User: What chemical problem does this site on the YlxR family protein from Propionibacteriaceae pose for an antibody Fv?

Target: MPIRTCVGCRRTDDQASLVRVARGAAGGVVVSRTAPGRGAWLHPGCGAAALKRRAIPRALRLPVSESAALAEVVAQVDALGPAWAFRPPSD

Starting design: VH: QVQLQQPGADLVRPGVSVKLSCKASGYTFTDYFMNWVKQRPGQGLEWIGMIDPGNGKYRLSQKFKDKATLTVDKSSSTAYMQLSSPTSEDSAVYYCARNYKYKPYFDYWGQGTLVTVSA VL: DIVLTQSPASLTVSLGQRATISCRASKSLSKFLFGYLEWYQQKPGQPPKLLIYRASNLESGIPARFSGSGSRTDFTLTINPVEADDVATYYCQQGSSLSFTFGGGTKLEIK

Predicted starting complex, target first:
């Protein structure tokens, strides 16, 4: 099983444990294991961390004109995670 | 080498609070949530709750909200669970177990502490 | 809380045969490519050990004769072939909600 580095948390994992994002045919960034070209890999729930680090444009080699807001794809990645991953413990 | 070290046993009088410990080593303590799991003799596993060692905030299952308190000491990489007002129903093995916050499963467990609440 | 119902409660098989253990969830555990259902092995006097994560992924160091399958609400752990070292109790677990829950366990014995 291929090993990938999560661009949000910077830890390695089996590819099967990760979500791939890539440039879409219509432009922008999409969640897809099949879209051609460079992919960036993230744990489900690491989208916000990747956004904060600007890691998705860097990993995908996006032109400046295509490095626009990535909030939608980040939300899609994080929606795939378990509920508590976005709701840390609280008293 | 990841290790979660727990004392093997603790004998407890009814009503006298007890504090169980779980010392972590071999990994960055604040990267993982620490969980506590109860197992009565010959019975199944019950999740008690989890704590984020980075900020000390914790969540308990509804069953344990009035029974358990979770804390950590970051300087010693040690998690604690305090049982209040123990009864015979609290006699069990108590495990600590860690999970990475984006992976909802326990990859390493302590050996467990057998708590016996005397009659 | 999501209830996990395991069946059977106990299971006796011969060495070299297939053992099949079922776990049913009260709500779907699937999101996209991920079914958040785990399997653990527990031998007497020992803590549980992770075997399978996210329904079908074999944990590092676990023999390939262990496999997991299923999605949504119905999940299966398969041990094939069963070896003497597999005498243990097996638990399913979910963490897709705001709390973790475990199945009731299945005790495997060798005849």
């Amino acid at each position: 099983m291929p090993i990938r580095t999560c661009v949000g948390c910077r830890r390695t994992d089996d590819q099967a444990s990760l979500v791939r994002v890539a440039r879409g045919a219509a432009g922008g960034v999409v969640v897809s294991r099949t879209a051609p070209g460079r992919g960036a890999w993230l744990h489900p729930g690491c989208g916000a961390a990747a956004l904060k680090r600007r890691a998705i444009p860097r990993a995908l080699r996006l032109p400046v004109s295509e490095s626009a807001a990535l909030a939608e794809v980040v939300a899609q990645v994080d929606a795939l995670g378990p509920a508590w991953a976005f709701r840390p413990p609280s008293d | 080498q990841v290790q979660l070290q727990q004392p093997g046993a603790d004998l407890v009088r009814p009503g006298v609070s007890v504090k169980l410990s779980c010392k972590a080593s071999g990994y960055t303590f604040t990267d993982y949530f620490m969980n506590w799991v109860k197992q009565r003799p010959g019975q199944g596993l019950e999740w008690i709750g989890m704590i984020d060692p980075g900020n000390g905030k914790y969540r308990l299952s509804q069953k344990f909200k009035d029974k358990a308190t979770l804390t950590v000491d970051k300087s010693s990489s040690t998690a604690y669970m305090q049982l209040s007002s123990p009864t015979s129903e609290d006699s069990a093995v108590y495990y600590c177990a860690r999970n990475y916050k984006y992976k909802p499963y326990f990859d390493y467990w302590g050996q467990g502490t057998l708590v016996t609440v005397s009659a | 809380d999501i209830v996990l119902t395991q069946s059977p409660a106990s299971l006796t098989v011969s060495l070299g045969q297939r053992a099949t253990i079922s776990c049913r969830a009260s709500k779907s555990l699937s999101k996209f490519l991920f079914g958040y259902l785990e399997w653990y092995q527990q031998k007497p006097g020992q803590p549980p050990k992770l075997l399978i994560y996210r329904a079908s992924n074999l944990e590092s160091g676990i023999p390939a004769r262990f496999s997991g399958s299923g999605s949504r609400t119905d999940f299966t752990l398969t041990i094939n072939p069963v070896e003497a070292d597999d005498v243990a109790t097996y638990y399913c677990q979910q963490g897709s909600s705001l709390s973790f829950t475990f199945g009731g366990g299945t005790k495997l014995e060798i005849k």

Model: The site mixes charged side chains with a tryptophan and proline-rich loops, so a binder has to cover nonpolar surface without leaving buried polar groups unpaired. All structures and binding effects here come from evaluating computer-modelled interfaces, not from measurement. Numbering runs sequentially along each chain.

User: Would light-chain Y36S strengthen the grip on the target?

Model: No, the predicted grip is far weaker. In the starting design, this CDR-L1 tyrosine rests on target P82. Serine probably cannot replace the ring's broad surface, and the variant has no reliable pose.

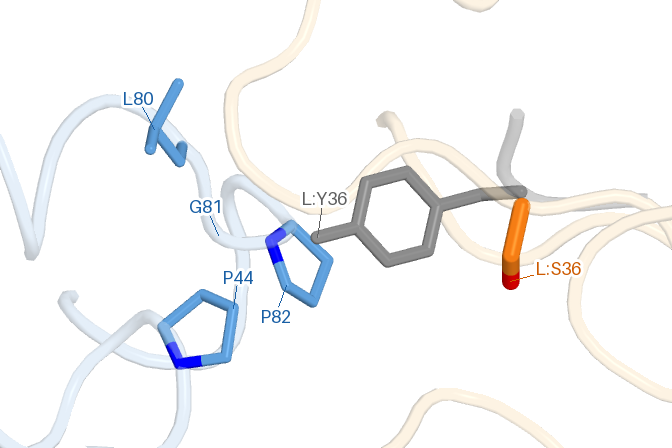
Light-chain Y36S is overlaid on the earlier pose, with the old side chain gray, the new one orange, and target P44, L80, G81 and P82 blue. The close-ups each come from a single predicted structure, whose polar contacts are dashed; the text goes by what most predictions agree on, which may be fewer bonds.

User: Suppose I say light-chain F34Y would impair recognition. True?

Model: True, predicted recognition falls sharply. The CDR-L1 phenylalanine lies against target S17 and P44, while the tyrosine version cannot be placed confidently. The added hydroxyl may be crowded or buried without a partner.

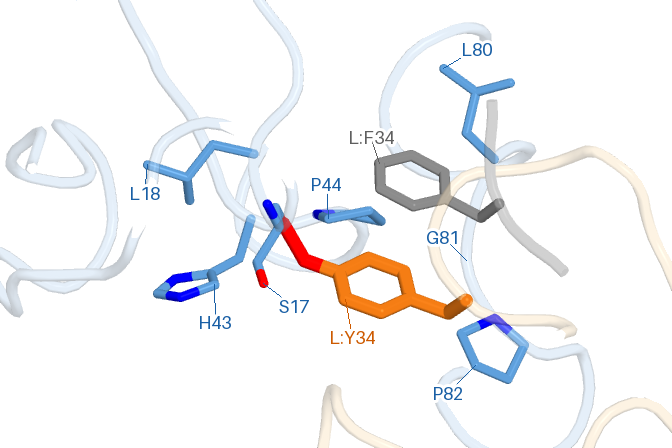
Light-chain F34Y is shown with target S17, P44 and L80.

User: Could heavy-chain F33N weaken the interaction?

Model: Yes, it likely weakens it. This CDR-H1 ring leans on target W84, and a small polar amide is presumably a poor substitute against an indole. The variant's own contacts are uncertain.

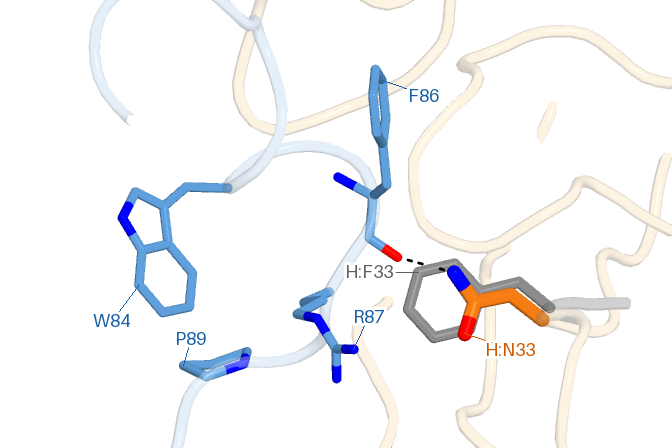
Heavy-chain F33N appears with target W84, F86, R87 and P89.

User: Can you tell me whether light-chain N57W damages the interface?

Model: Yes, binding likely suffers. The CDR-L2 asparagine has no consistent target contact, and the tryptophan design settles into no dependable pose, so contacts do not explain the loss.

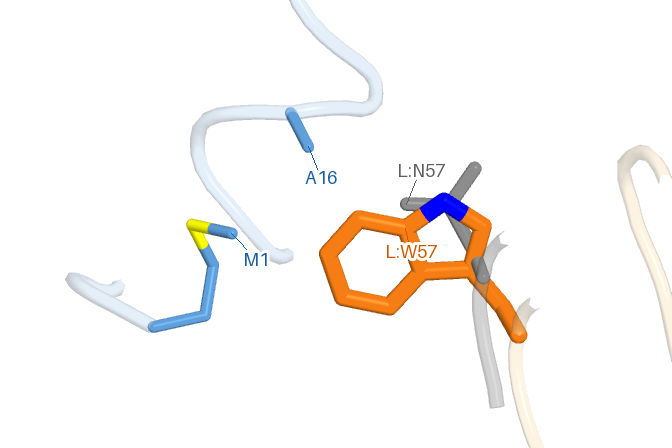
Light-chain N57W is shown with target M1 and A16.

User: Would light-chain L98N tighten the grip?

Model: No, it is predicted to loosen it. The CDR-L3 leucine only grazes target A83 and W84, but that nonpolar neighborhood may suit it better than an amide. With no trustworthy pose for the variant, this remains an inference.

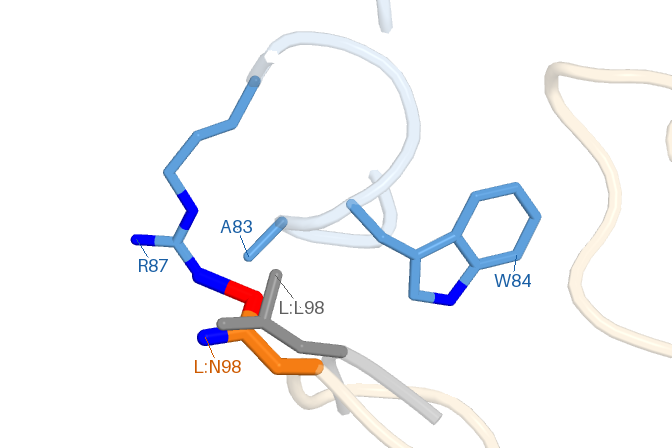
Light-chain L98N appears with target A83, W84 and R87.

User: My claim is that heavy-chain P104L would impair recognition. Is that true?

Model: True, and the computed loss is large. This CDR-H3 proline nestles against target P82 and W84. Leucine may be too bulky for the space, though its design cannot be positioned with confidence.

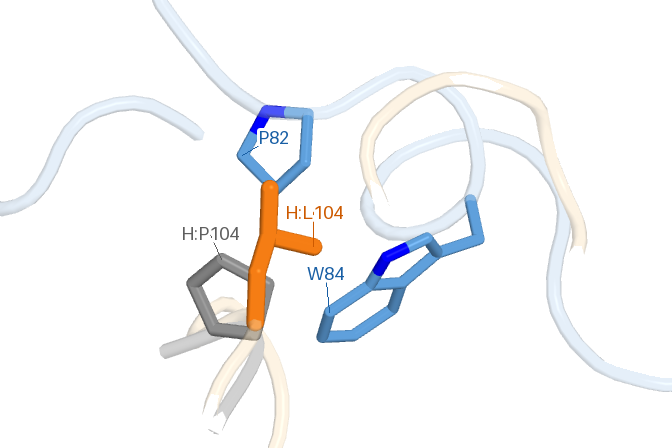
Heavy-chain P104L is overlaid on the earlier pose with target P82 and W84.

User: Could heavy-chain Y105W weaken the interaction?

Model: Unlikely; it should strengthen it, and this becomes the best design so far. Neither ring at this CDR-H3 position touches the target steadily, and light-chain R54 actually loses its packing against target S17. Contacts do not account for the gain, though the larger ring might support the loop from within.

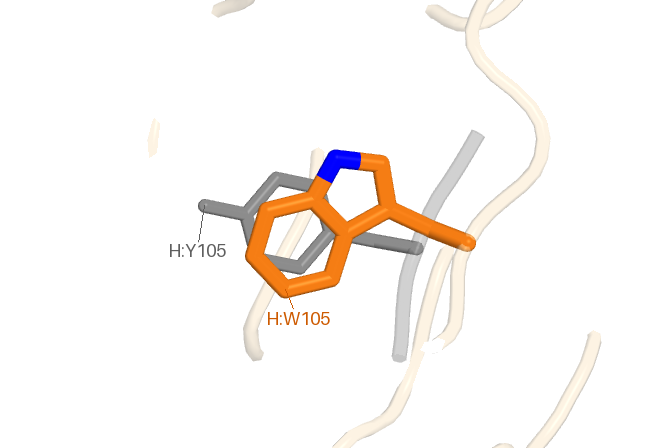
Heavy-chain Y105W is shown with no target residue near enough to draw.

User: With Y105W kept, does light-chain L33I damage the interface?

Model: Yes, predicted binding suffers badly. The CDR-L1 leucine sits against target L80, and their backbones share a hydrogen bond. Isoleucine branches closer to the backbone and may distort the loop, but no reliable pose confirms that.

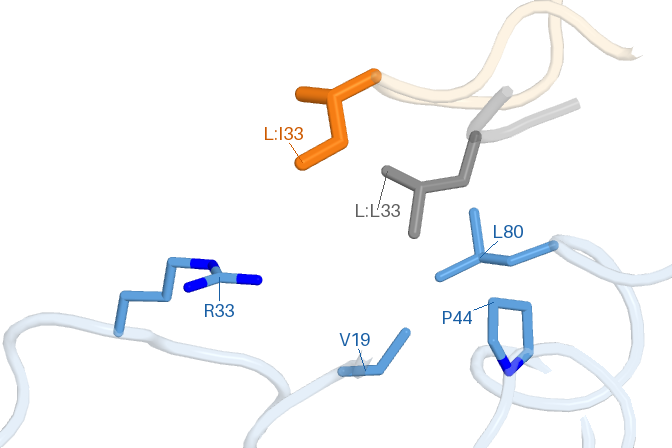
Light-chain L33I appears with target V19, R33, P44 and L80.

User: Would heavy-chain D31N strengthen the hold?

Model: No, the modelled hold weakens. Both side chains at this CDR-H1 position only brush target R11. The likely difference is charge, since aspartate can attract arginine even without close contact.

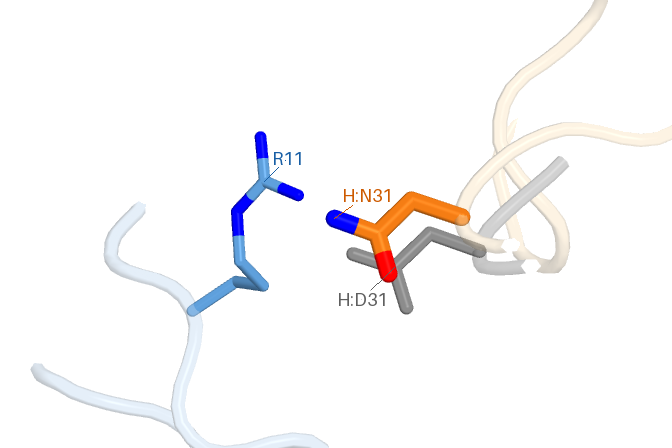
Heavy-chain D31N is shown with target R11.

User: True or false: light-chain F32N would impair recognition?

Model: True, it is predicted to impair it severely. In the best design so far, this CDR-L1 ring covers target L80, G81 and P82. Asparagine probably offers too little nonpolar surface for that stretch, and its placement is unresolved.

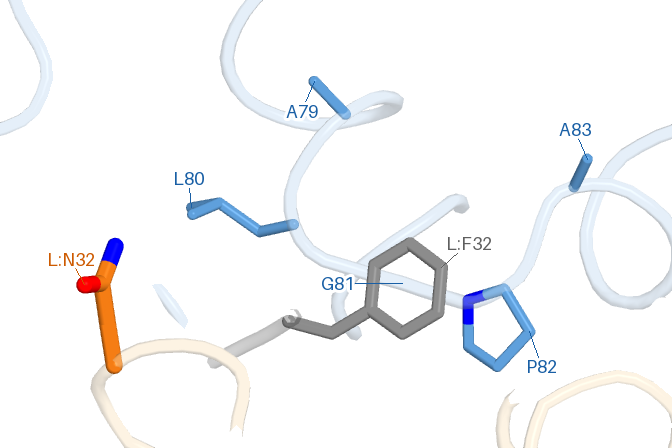
Light-chain F32N is overlaid on the earlier pose with target L80, G81 and P82.

User: Could heavy-chain Y32I weaken the interaction?

Model: Yes, it likely weakens it greatly. The CDR-H1 tyrosine both lies against target R11 and hydrogen-bonds to it. Isoleucine has neither a flat ring nor a hydroxyl, so either loss could matter, and the variant yields no convincing pose.

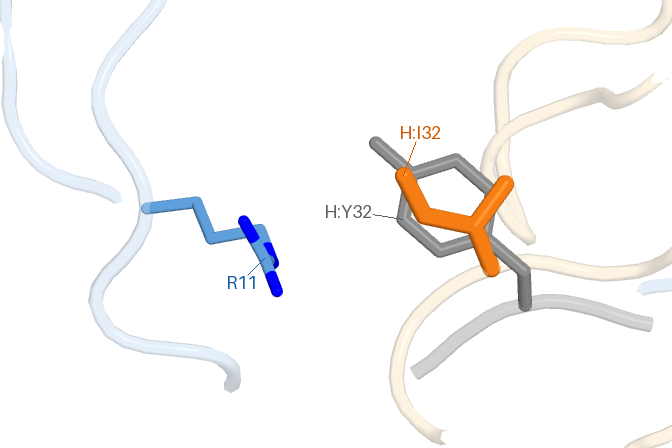
Heavy-chain Y32I appears with target R11.

User: Can you tell whether light-chain G35S harms the interface?

Model: No harm is predicted; binding likely benefits, making this the best design so far. Neither residue at this CDR-L1 position contacts the target consistently. Elsewhere, heavy-chain M50, K57 and R59 gain contact with target P89, S90 and W84, respectively. Light-chain F32 leaves target G81 and P82, and light-chain L33 loses its backbone bond to target L80. Serine may restrict the loop and shift how the Fv sits.

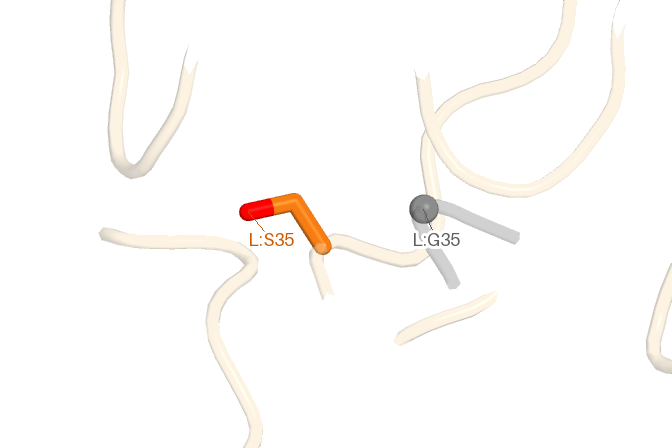
Light-chain G35S is shown with no target residue within drawing range.

User: With G35S carried forward too, would light-chain S96L strengthen the grip?

Model: No, the computed grip is much weaker. The CDR-L3 serine skims target A83, whereas leucine reaches target P82 and forms a backbone hydrogen bond to target W84. Despite these and other gains, heavy-chain W47 and R59 come off target W84, and heavy-chain Y100 leaves target C9. The extra bulk may push the partners out of register.

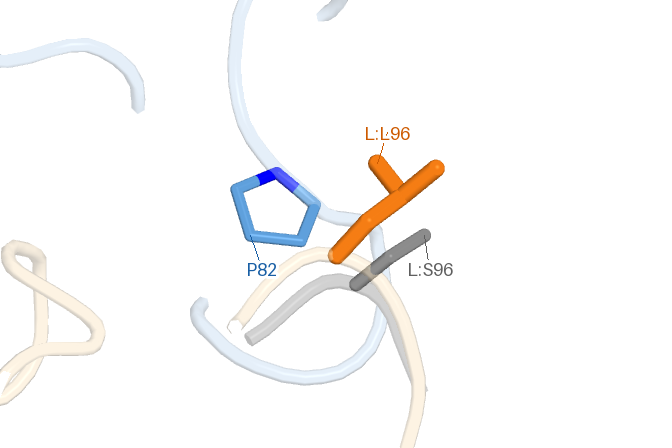
Light-chain S96L appears with target P82.

User: Suppose light-chain L33I would impair recognition in this newer background. True?

Model: True, the predicted loss is again large. Leucine now only grazes target L80, and isoleucine has no steady contact. Light-chain R54 gains a hydrogen bond to target S17, while heavy-chain contacts with target W84 and A85 drop away. A penalty in both backgrounds suggests that leucine's shape matters to the loop itself.

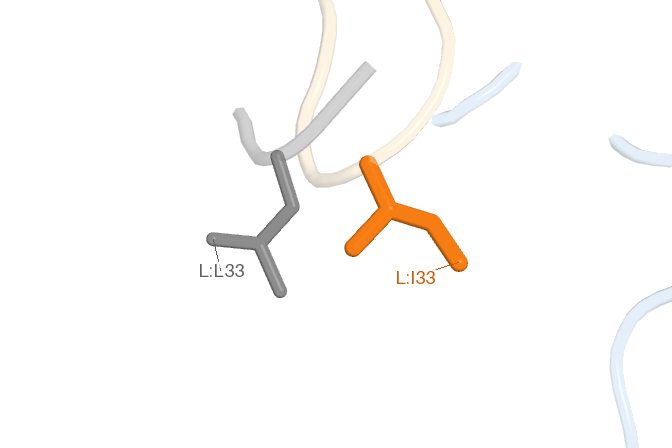
Light-chain L33I is shown with no target residue close enough to include.

User: Could heavy-chain K103H weaken the interaction?

Model: Yes, it is expected to weaken it substantially. The CDR-H3 lysine forms a salt bridge with target D13. Histidine, shorter and mostly neutral, makes a hydrogen bond instead, so the missing charge is a plausible cause. Heavy-chain contacts with target W84 and P89 are also lost, although heavy-chain Y102 reaches target F86.

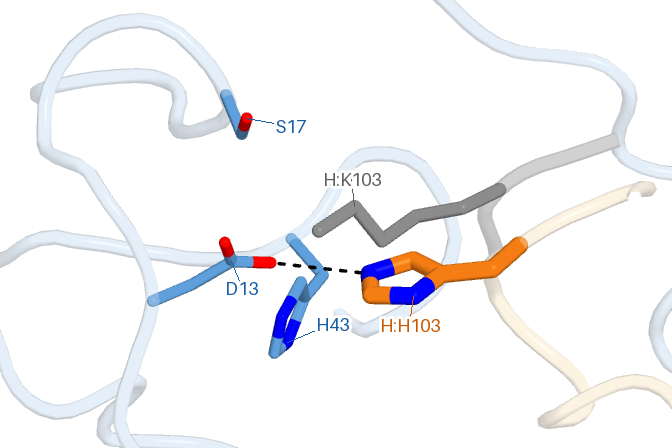
Heavy-chain K103H appears with target D13, S17 and H43.

User: Does heavy-chain P104S damage the interface?

Model: No, binding likely holds about level, and the best design so far stands. Proline here touches target P82, while serine just brushes target W84. Considered alongside leucine in the earlier background, this suggests that small size matters more than proline's ring. Heavy-chain W47 and R59 lose target W84 here too, so that change alone cannot explain the penalties in other designs.

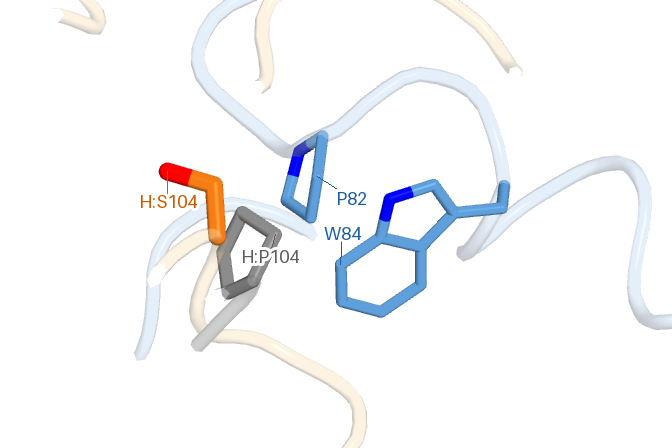
Heavy-chain P104S is shown with target P82 and W84.

User: Would heavy-chain D52N strengthen the grip?

Model: Yes, predicted binding strengthens greatly, giving the best design so far. The CDR-H2 aspartate rests against target P89. Asparagine keeps that contact and adds a hydrogen bond to the proline's backbone, as does heavy-chain N55, while heavy-chain F33 gains target P88. The likely reason is that an amide can donate a hydrogen bond to a backbone carbonyl, which a charged carboxylate cannot.

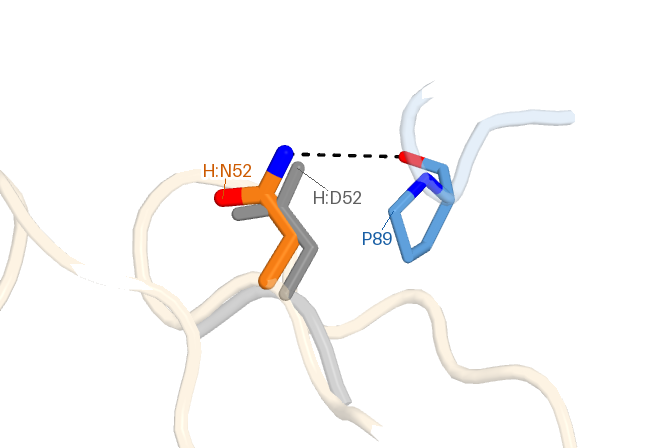
Heavy-chain D52N appears with target P89.

User: With D52N in place, I claim heavy-chain R59L would impair recognition. True?

Model: True, modelled recognition drops steeply. The CDR-H2 arginine lies against target W84, despite the like charge of target R87 nearby. Leucine removes that repulsion but contacts target P89 instead. Heavy-chain F33 and P104 pick up target W84, while heavy-chain W47 loses it and heavy-chain K57 leaves target S90. Arginine's reach and its affinity for aromatic rings may outweigh the repulsion.

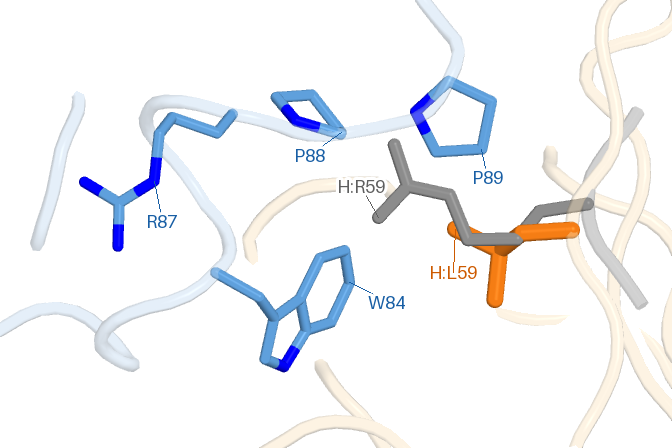
Heavy-chain R59L is shown with target W84, R87, P88 and P89.

User: Which design is best overall?

Model: The one combining heavy-chain Y105W and D52N with light-chain G35S. It has a confidently modelled interface and is predicted to bind far better than the start.

Final design: VH: QVQLQQPGADLVRPGVSVKLSCKASGYTFTDYFMNWVKQRPGQGLEWIGMINPGNGKYRLSQKFKDKATLTVDKSSSTAYMQLSSPTSEDSAVYYCARNYKYKPWFDYWGQGTLVTVSA VL: DIVLTQSPASLTVSLGQRATISCRASKSLSKFLFSYLEWYQQKPGQPPKLLIYRASNLESGIPARFSGSGSRTDFTLTINPVEADDVATYYCQQGSSLSFTFGGGTKLEIK

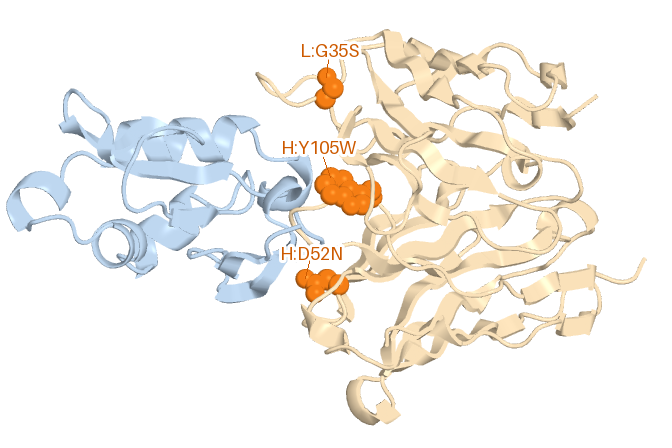
The whole final complex shows the target in pale blue, the binder in pale orange, and the side chains changed from the start as orange spheres.

User: What does this target want from a binder?

Model: The predictions favor nonpolar cover for its loops, with aromatic rings at light-chain F32, F34 and Y36 around target P44 and the stretch from A79 to P82. Target W84 is surrounded by heavy-chain W47, M50 and R59 and light-chain L98 and F100; of these, the long arginine and the nonpolar leucine each outperform their tested replacement. Heavy-chain Y100 and Y102 cover the region around target H43, though neither is varied here.

For polar groups, the predictions favor matched partners: heavy-chain D31 and Y32 for target R11, heavy-chain K103 for target D13, and a donor at heavy-chain N52 for the backbone of target P89, with heavy-chain F33 alongside. They also favor heavy-chain W105, light-chain S35 and light-chain L33, probably through loop shape.

They disfavor shrinking the contacting rings, neutralizing the paired charges, adding a hydroxyl at light-chain 34, and adding bulk at light-chain 57, light-chain 96 or heavy-chain 104.